# A nanobody against an anti-sigma factor antagonist

A phenylalanine projects from a helix of this Bacillaceae anti-sigma factor antagonist. Around it lies a largely helical surface of aliphatic and small polar side chains, bordered by charged ones. The binder was a nanobody, numbered here sequentially rather than by an antibody scheme. All structures and outcomes below were computed, and no affinity was measured.

Target sequence: MIKTIQEQDGWVKVQLEGDIYFEEASIIREQLIKYAESGCVYFDFDFSNVTSLDSSGLGVLTAIYKRAAEHNGQVKISNPQGPVKEIFEFTKLDGLFRVEEN

Starting nanobody: QVQLQESGGGLVQPGGSLRLSCSASGSGFIILEAGWYRQALGKQRELVANISILGITKYIDSVKGRFTISRDNAKNMVYLQMNSLKPEDTAVYFCNALALLYGPDIDFGNYWGQGTQVTVSS

Co-folded model of the target and the binder:
Amino acid sequence: MIKTIQEQDGWVKVQLEGDIYFEEASIIREQLIKYAESGCVYFDFDFSNVTSLDSSGLGVLTAIYKRAAEHNGQVKISNPQGPVKEIFEFTKLDGLFRVEEN
Amino acid sequence: QVQLQESGGGLVQPGGSLRLSCSASGSGFIILEAGWYRQALGKQRELVANISILGITKYIDSVKGRFTISRDNAKNMVYLQMNSLKPEDTAVYFCNALALLYGPDIDFGNYWGQGTQVTVSS
Repeated sequence: MIKTIQEQDGWVKVQLEGDIYFEEASIIREQLIKYAESGCVYFDFDFSNVTSLDSSGLGVLTAIYKRAAEHNGQVKISNPQGPVKEIFEFTKLDGLFRVEEN
Repeated sequence: QVQLQESGGGLVQPGGSLRLSCSASGSGFIILEAGWYRQALGKQRELVANISILGITKYIDSVKGRFTISRDNAKNMVYLQMNSLKPEDTAVYFCNALALLYGPDIDFGNYWGQGTQVTVSS
């Protein structure tokens, strides 16, 4: 679920937590489309507290990525943990998103 | 595009076993989730089993303990081991897969096979 959303230094910074399944993905899409429609093309998702991610969660991240990339923007994924990190590696989406660990 | 092809259906006596296979072919894809559905004559298609990218499985109650879904990601194969088959398992079995497609753009596709007949009769 979304913990916080804020614009900082030209980036939409999104803190996520818990499981990101169909309902969570729908909320994320609804909230972030507003930022995208306002012209935001840089998104930083903090995955530090995300416990699980399914195809719905991947779908929303990919949709935001495609929008940002069309407008020369970027999607960054910070600190994916455990099974979520494995999903990014297996799908090779870590080659598309900028995945960072601190 | 991804193409799904089922195999392994046939005629079997009650108590018997069959192993269904689903081969996914194409280029530039990863199967995210896959499943087996079945449709008996005169009935609606129903989910039988599903498997996630990390191998987490789900089954409908009527097949738990008898059927096992599995996948081989390197070969793009999905399997359904069906044991202790009953006449009520008679149906056309369909493979379903949600795939991530790598092309000029990233996309998602939901694909179905043509189906394979399973008949359980004495």

In the starting model, the binder's I30 (CDR1), I53 (CDR2) and N73 (framework) gathered around that phenylalanine, the target's F90. CDR3 stretched across the target's T91, L93, T62 and K66. Each mutant was made from, and compared with, the best design so far, called the reference. All mutations are in the binder.

## 1. Y102I

Y102, in CDR3, hydrogen-bonded to the backbone of the target's T91. Predicted affinity diminished with Y102I, and the reference stood. The mutant could not be placed reliably on the target. Isoleucine is shorter than tyrosine and has no polar group, so it probably could not replace that bond.

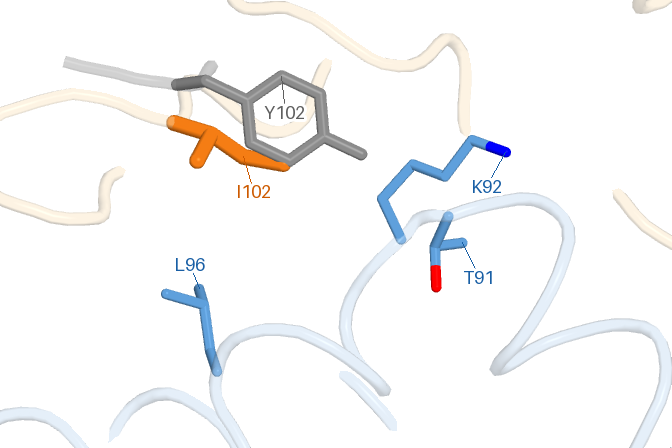
Y102I near the target's T91, K92 and L96, with the old side chain gray, the new one orange and target residues blue. The close-ups each come from a single predicted structure, whose polar contacts are dashed; some don't hold up in repeat predictions, and the text doesn't count them.

## 2. I30P/L32I/I106V/F108L

In CDR1, I30 lay against the target's F90, while L32 grazed S55, L58 and T91. In CDR3, I106 rested on the target's T62 and L96, with a backbone hydrogen bond to K66, and F108 covered L58, G59 and T62.

Introducing all four mutations gave looser predicted binding, and they were dropped. No dependable pose emerged. Trimming two CDR3 side chains while constraining CDR1 with proline may have disturbed both loops, but the effects could not be separated.

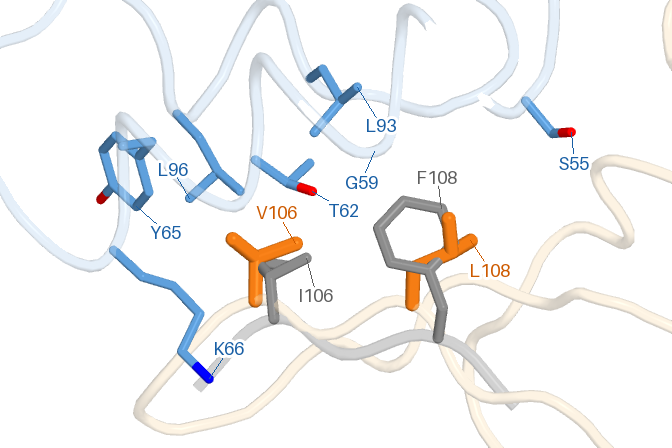
I106V and F108L beside the target's G59, T62, K66 and L96.

## 3. L32F/L54K/Y102R/I106V

Alongside the lightly engaged L32, this mutant changed L54 of CDR2, which touched the target's P83 and I87, and the CDR3 residues Y102 and I106, which met T91 and the T62 region. Predicted affinity showed no real departure from the reference, which was kept.

F32 settled onto the target's S55, L58 and T91. K54 formed a salt bridge with E86 and leaned on I87 and F90, R102 lay against K92, and V106 touched T62, Y65, K66 and L96. The binder's I30 shifted from F90 to T91 and K92, and its F108 reached S55. However, the hydrogen bonds from binder positions 33, 102 and 106 to S55, T91 and K66 disappeared. Gains and losses may have cancelled.

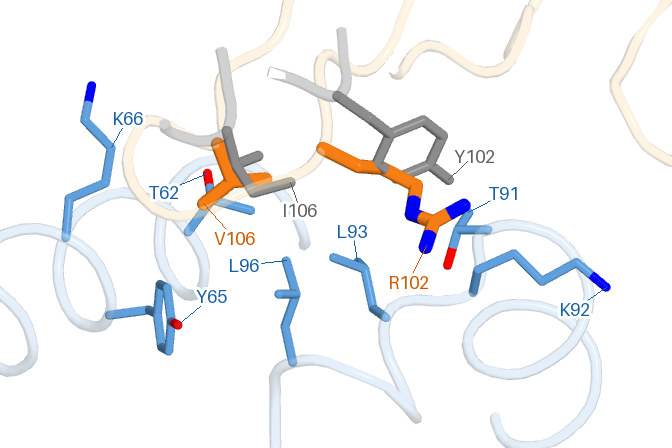
I106V and Y102R among the target's T62, Y65, K66, T91 and K92.

## 4. I30V

I30 was CDR1's hydrophobic contact with the target's F90. The predicted consequence of I30V was strengthened binding, and this mutant became the reference. Valine still packed against F90, so the contacts did not explain the gain. Possibly the same branched shape, one carbon smaller, fitted more easily beside the ring.

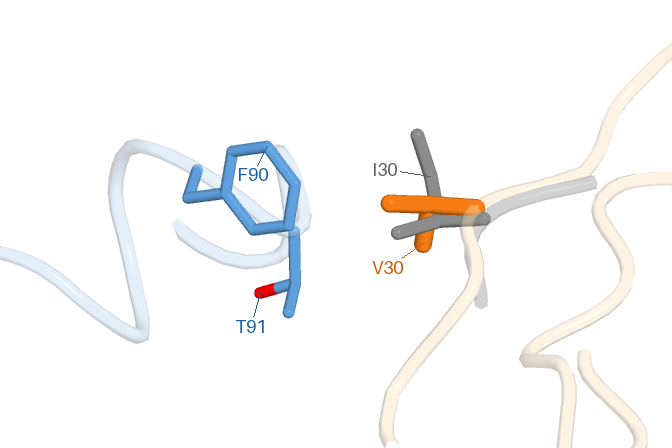
I30V next to the target's F90 and T91.

## 5. I106V

I106 spanned the target's T62 and L96, and its backbone bonded to K66. With I106V alone, computed affinity fell below that of the reference, which was retained.

Valine kept those contacts. The binder's D107 gained a salt bridge with the target's K66, while its L54 lost touch with P83. The shorter side chain may have filled the space between T62 and L96 less well.

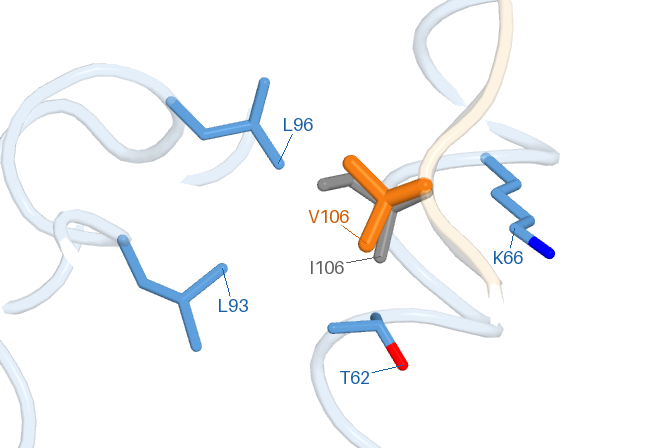
I106V with the target's T62, K66, L93 and L96.

## 6. V30H

V30 sat against the ring of the target's F90. Introducing V30H was predicted to loosen binding greatly, so valine stayed. The complex had no trustworthy pose. Histidine is broader and more polar, and probably suited this close hydrophobic contact poorly.

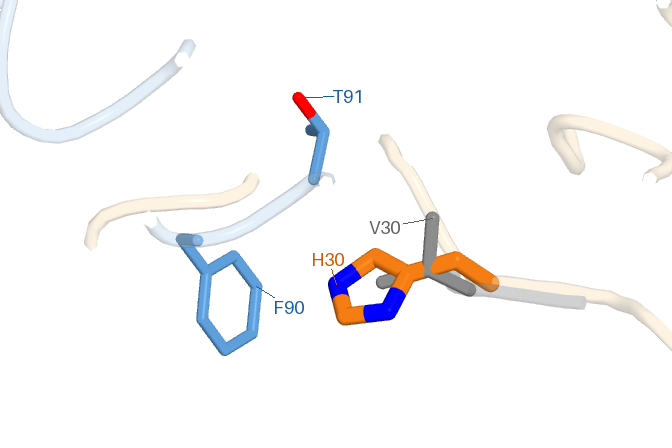
V30H beside the target's F90 and T91.

## 7. Y102F

In the reference, Y102 both lay against the target's T91 and bonded to its backbone. Predicted affinity declined steeply with Y102F, and the mutation was discarded.

No reliable placement was found. Phenylalanine lacks only the hydroxyl, which suggests that the hydrogen bond mattered more than the ring. Arginine had been tolerated here without that bond, but with a different contact and other mutations around it.

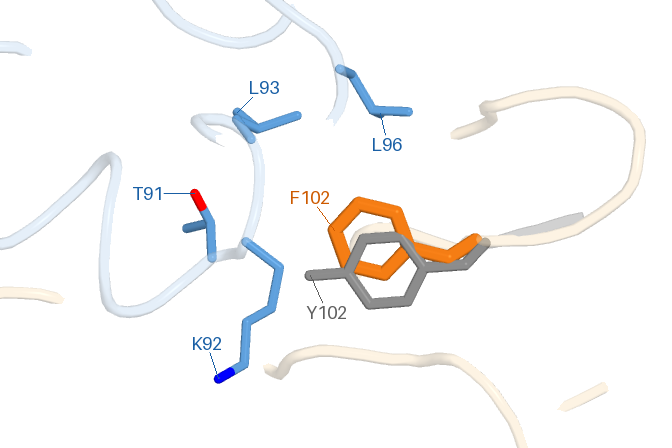
Y102F near the target's T91, K92 and L93.

## 8. F108T

F108 lay over the target's G59 and T62, where the glycine leaves the helix backbone exposed. The computed consequence of F108T was greatly weakened binding, leaving the reference unchanged. Threonine made no lasting contact with the target and was probably too short to reach the helix.

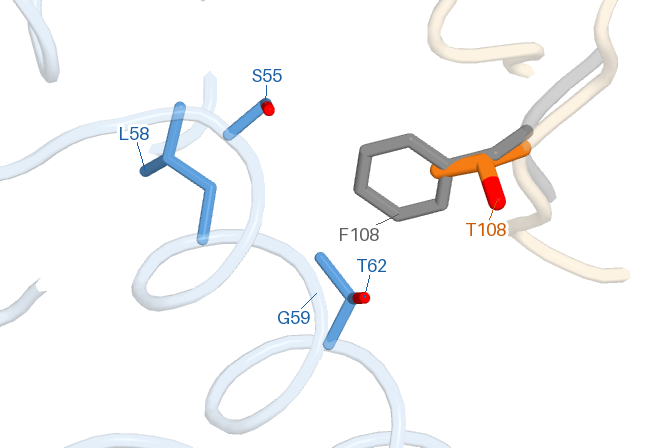
F108T facing the target's S55, L58, G59 and T62.

## 9. F108D

The same ring over the target's G59 and T62 was exchanged for aspartate. Predicted affinity diminished sharply, and F108 remained. This mutant could not be positioned with confidence. Aspartate is short too, and its charge would be costly to bury against a patch with no positive partner.

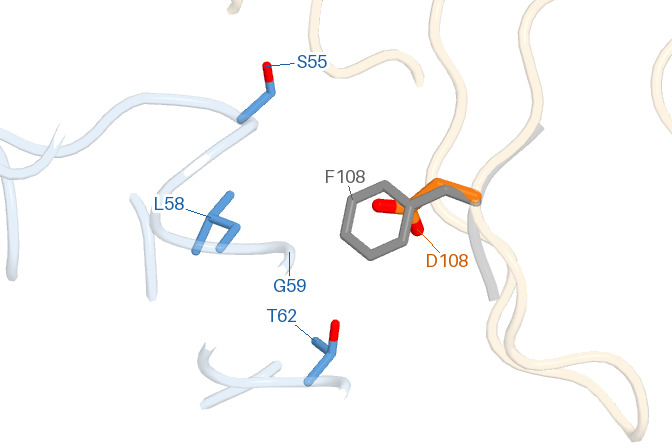
F108D, laid onto the earlier design's pose, with the target's S55, L58, G59 and T62.

## 10. L100W

L100, in CDR3, met the target's L93 in a leucine-to-leucine contact. Introducing L100W gave much looser predicted binding, and it was not kept. The modelled pose was unreliable. The large, rigid indole may not have fitted a space suited to leucine.

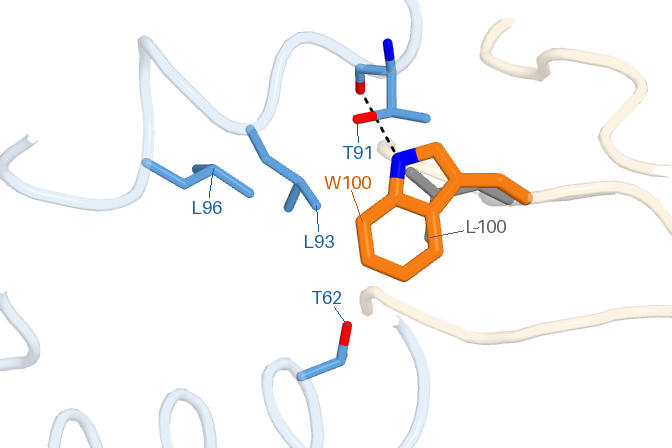
L100W among the target's T62, T91, L93 and L96.

## 11. V30A/I31V/E33A/I53V

V30 and I53 flanked the target's F90, with I53 also on I87. I31 only brushed F90, and E33 lay against the target's S55 and hydrogen-bonded to it. Together the four mutations brought a steep decline in predicted affinity and were set aside.

No convincing complex was obtained. Every substitution shortened a side chain, so thinner packing around F90 and removal of the S55 bond were both plausible causes.

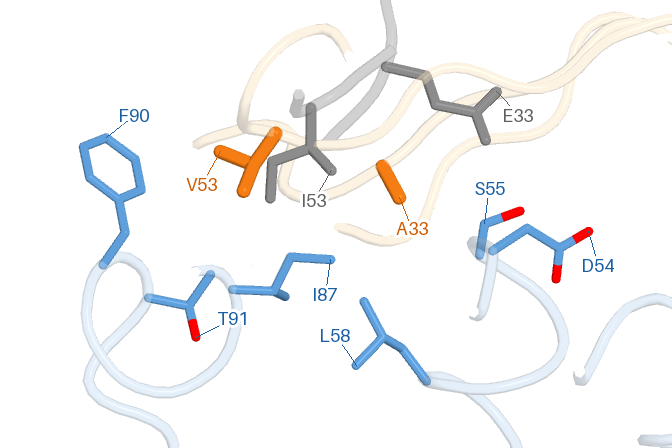
I53V and E33A near the target's D54, S55, I87 and F90.

## 12. I31V

I31, in CDR1, made only glancing contact with the target's F90. With I31V alone, predicted binding was preserved, and the reference stayed as it was. Valine touched F90 just as lightly. The position appeared peripheral, making this mutation an unlikely main cause of the previous mutant's decline.

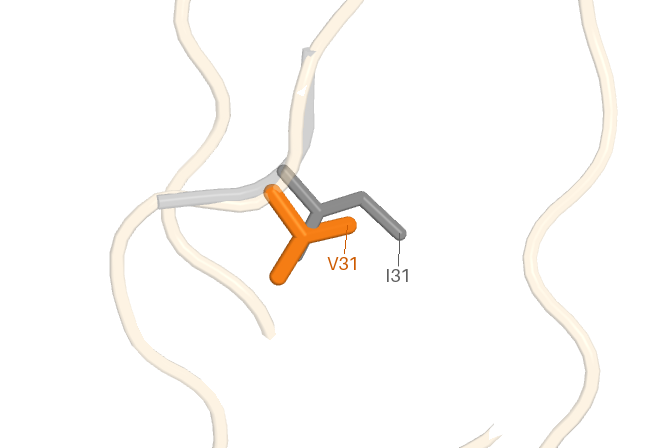
I31V, with no target residue close enough to be drawn.

## 13. F108L

F108, over the target's G59 and T62, was replaced by a smaller hydrophobic residue. Computed affinity diminished, and the reference held.

Leucine merely skimmed G59. The binder's I106 picked up the target's Y65 but lost its backbone bond to K66. Hydrophobicity alone was evidently insufficient, perhaps because leucine could neither cover the helix as a ring does nor hydrogen-bond to it.

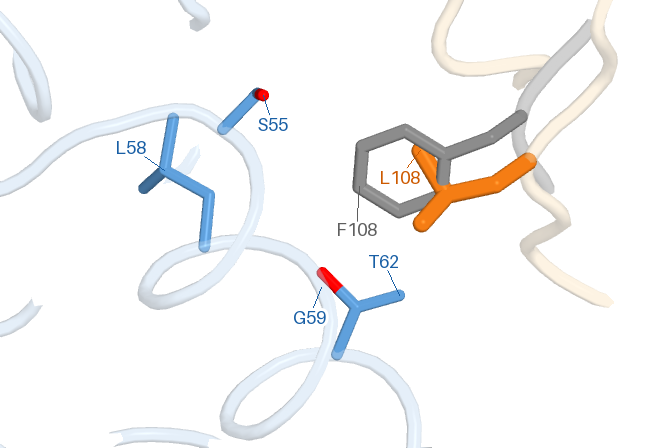
F108L opposite the target's S55, L58, G59 and T62.

## 14. L54F

L54 rested on the target's P83 and I87. Introducing L54F led to far looser predicted binding, so leucine was retained.

Phenylalanine touched the same residues, and the binder's D107 gained a salt bridge with the target's K66. These contacts did not account for so large a loss, although a flat ring may have matched the surface less well than leucine.

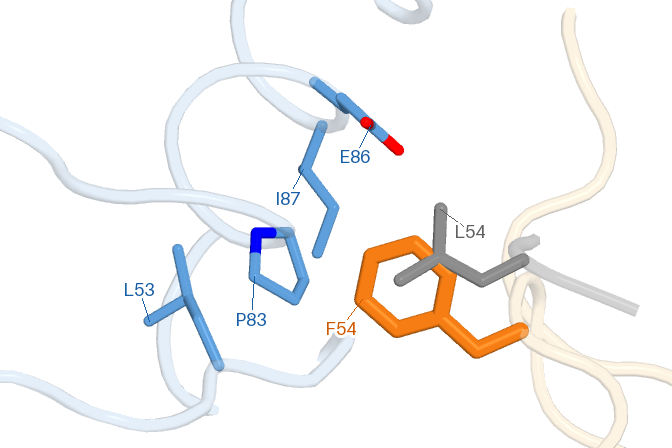
L54F beside the target's P83, E86 and I87.

## 15. I53F/L100P/Y102L/D107L

I53 contacted the target's I87 and F90, L100 met L93, Y102 bonded to T91, and D107 lay at the fringe of K66. Predicted affinity for the combination fell far below that of the reference, and it was dropped.

The pose was left uncertain. Loss of the Y102 hydroxyl had already proved costly, and proline could have reshaped CDR3, but no single mutation could be blamed.

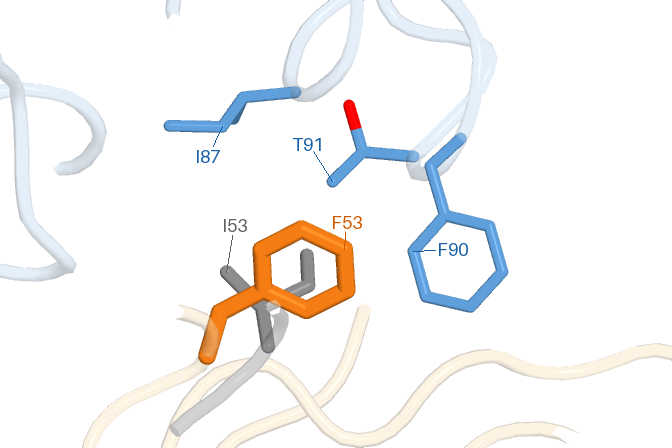
I53F near the target's I87, F90 and T91.

## 16. F108Q

The ring of F108, lying on the target's G59 and T62, gave way to a flexible amide. The predicted consequence was strengthened binding, and F108Q joined I30V in the new reference.

Glutamine hydrogen-bonded to the backbone of the target's S55, and the binder's I106 gained packing against K66. Longer than threonine or aspartate, uncharged, and polar where leucine is not, glutamine apparently had both the reach and the chemistry to use the exposed backbone.

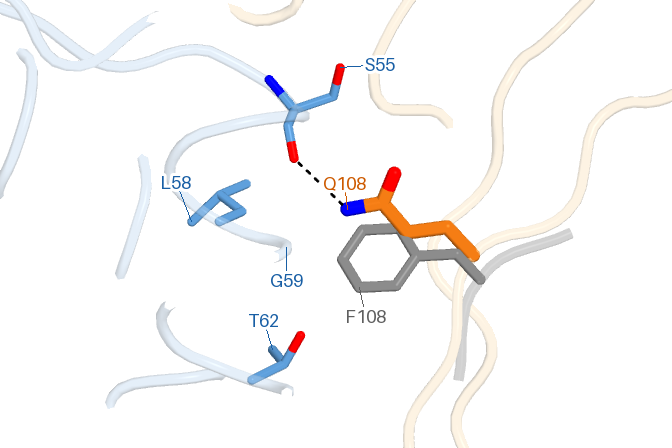
F108Q with the target's S55, L58, G59 and T62.

## 17. I56S/L101I/I106L/G109E

I56 in CDR2 and L101 and G109 in CDR3 had no persistent target contacts. I106 touched the target's T62, K66 and L96 and kept its backbone bond to K66. Predicted affinity improved, and all four mutations entered the reference.

L106 lay against the target's T62, Y65 and L96. Its bond to K66 was gone, but the binder's D105 now formed a salt bridge with that lysine, while L100 lost a contact with T91. S56, I101 and E109 remained clear of the target. The rearrangement around position 106 was a plausible source of the gain, though no mutant isolated it.

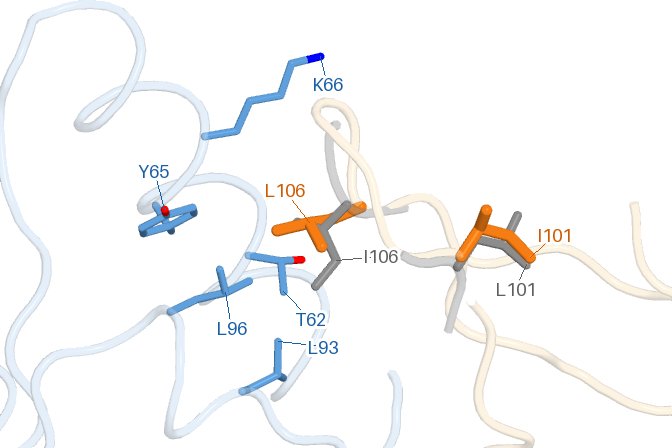
I106L and L101I with the target's T62, Y65, K66 and L96.

## 18. L32P/L54V/L98M/P104E

L54 lay on the target's P83, E86 and I87. The others were marginal contacts: L32 with S55, L58 and T91, and the CDR3 residues L98 with S55 and P104 with K66. Introducing the set gave much looser predicted binding, and the reference was kept.

No credible pose resulted. Adding one proline and removing another may have altered both loops, and valine may have reached less far than L54.

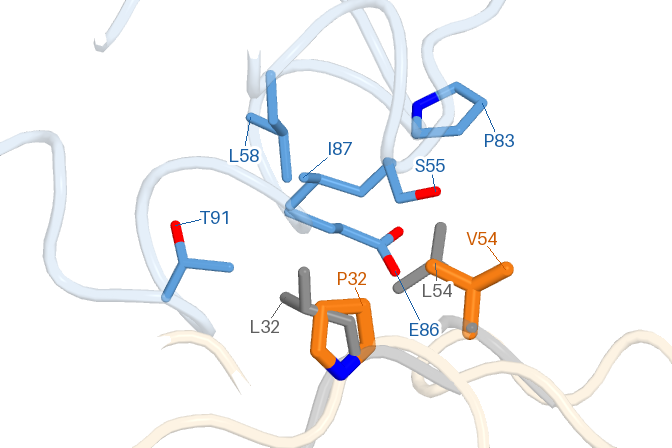
L54V and L32P, laid onto the earlier design's pose, near the target's S55, L58, P83 and I87.

## 19. L54W

L54, on the target's P83, E86 and I87, was enlarged to tryptophan. Predicted affinity declined from the reference, and leucine stayed.

W54 touched the target's S52, L53, P83, V84 and I87, and hydrogen-bonded to S52 and the backbone of L53. This wider footprint did not explain the loss. As with phenylalanine, the ring may have fitted awkwardly, with the added bonds perhaps softening the penalty.

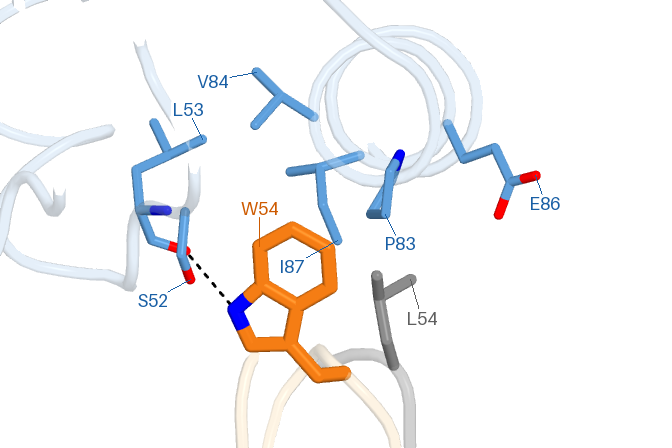
L54W among the target's S52, L53, P83, V84 and I87.

## The resulting design

The best design was mutant 17, carrying I30V/I56S/L101I/I106L/F108Q/G109E. Its modelled interface was confident, and it was predicted to bind far better than the starting nanobody.

Final nanobody: QVQLQESGGGLVQPGGSLRLSCSASGSGFVILEAGWYRQALGKQRELVANISILGSTKYIDSVKGRFTISRDNAKNMVYLQMNSLKPEDTAVYFCNALALIYGPDLDQENYWGQGTQVTVSS

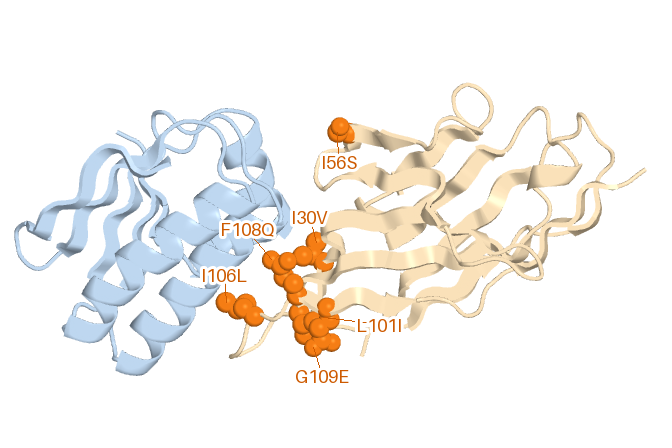
The whole final complex, with the target pale blue, the binder pale orange and side chains that differ from the start as orange spheres.

## What the target wants

Around the target's F90, I87 and P83, the predictions favored modest aliphatic side chains: valine at binder position 30, isoleucine at 53 and leucine at 54, with framework N73 also against F90. They likewise favored leucine at 100, facing L93. Leucine at 106, over T62, Y65 and L96, was supported only as part of a combination.

Polar contacts completed the preferred interface: the binder's Y102 to the backbone of T91, Q108 to the backbone of S55, E33 to S55, and D105 to K66. Single mutations supported the hydroxyl at 102 and the long, neutral amide at 108, while the other pairings were not tested alone.

The predictions disfavored rings at 30, 54 and 100, nonpolar replacements at 102, valine alone at 106, and threonine, aspartate or leucine at 108. Extra contacts or a new salt bridge did not guarantee better predicted binding. The favored side chains appeared to be those that fitted the hydrophobic surface closely or reached its exposed backbone with a hydrogen bond.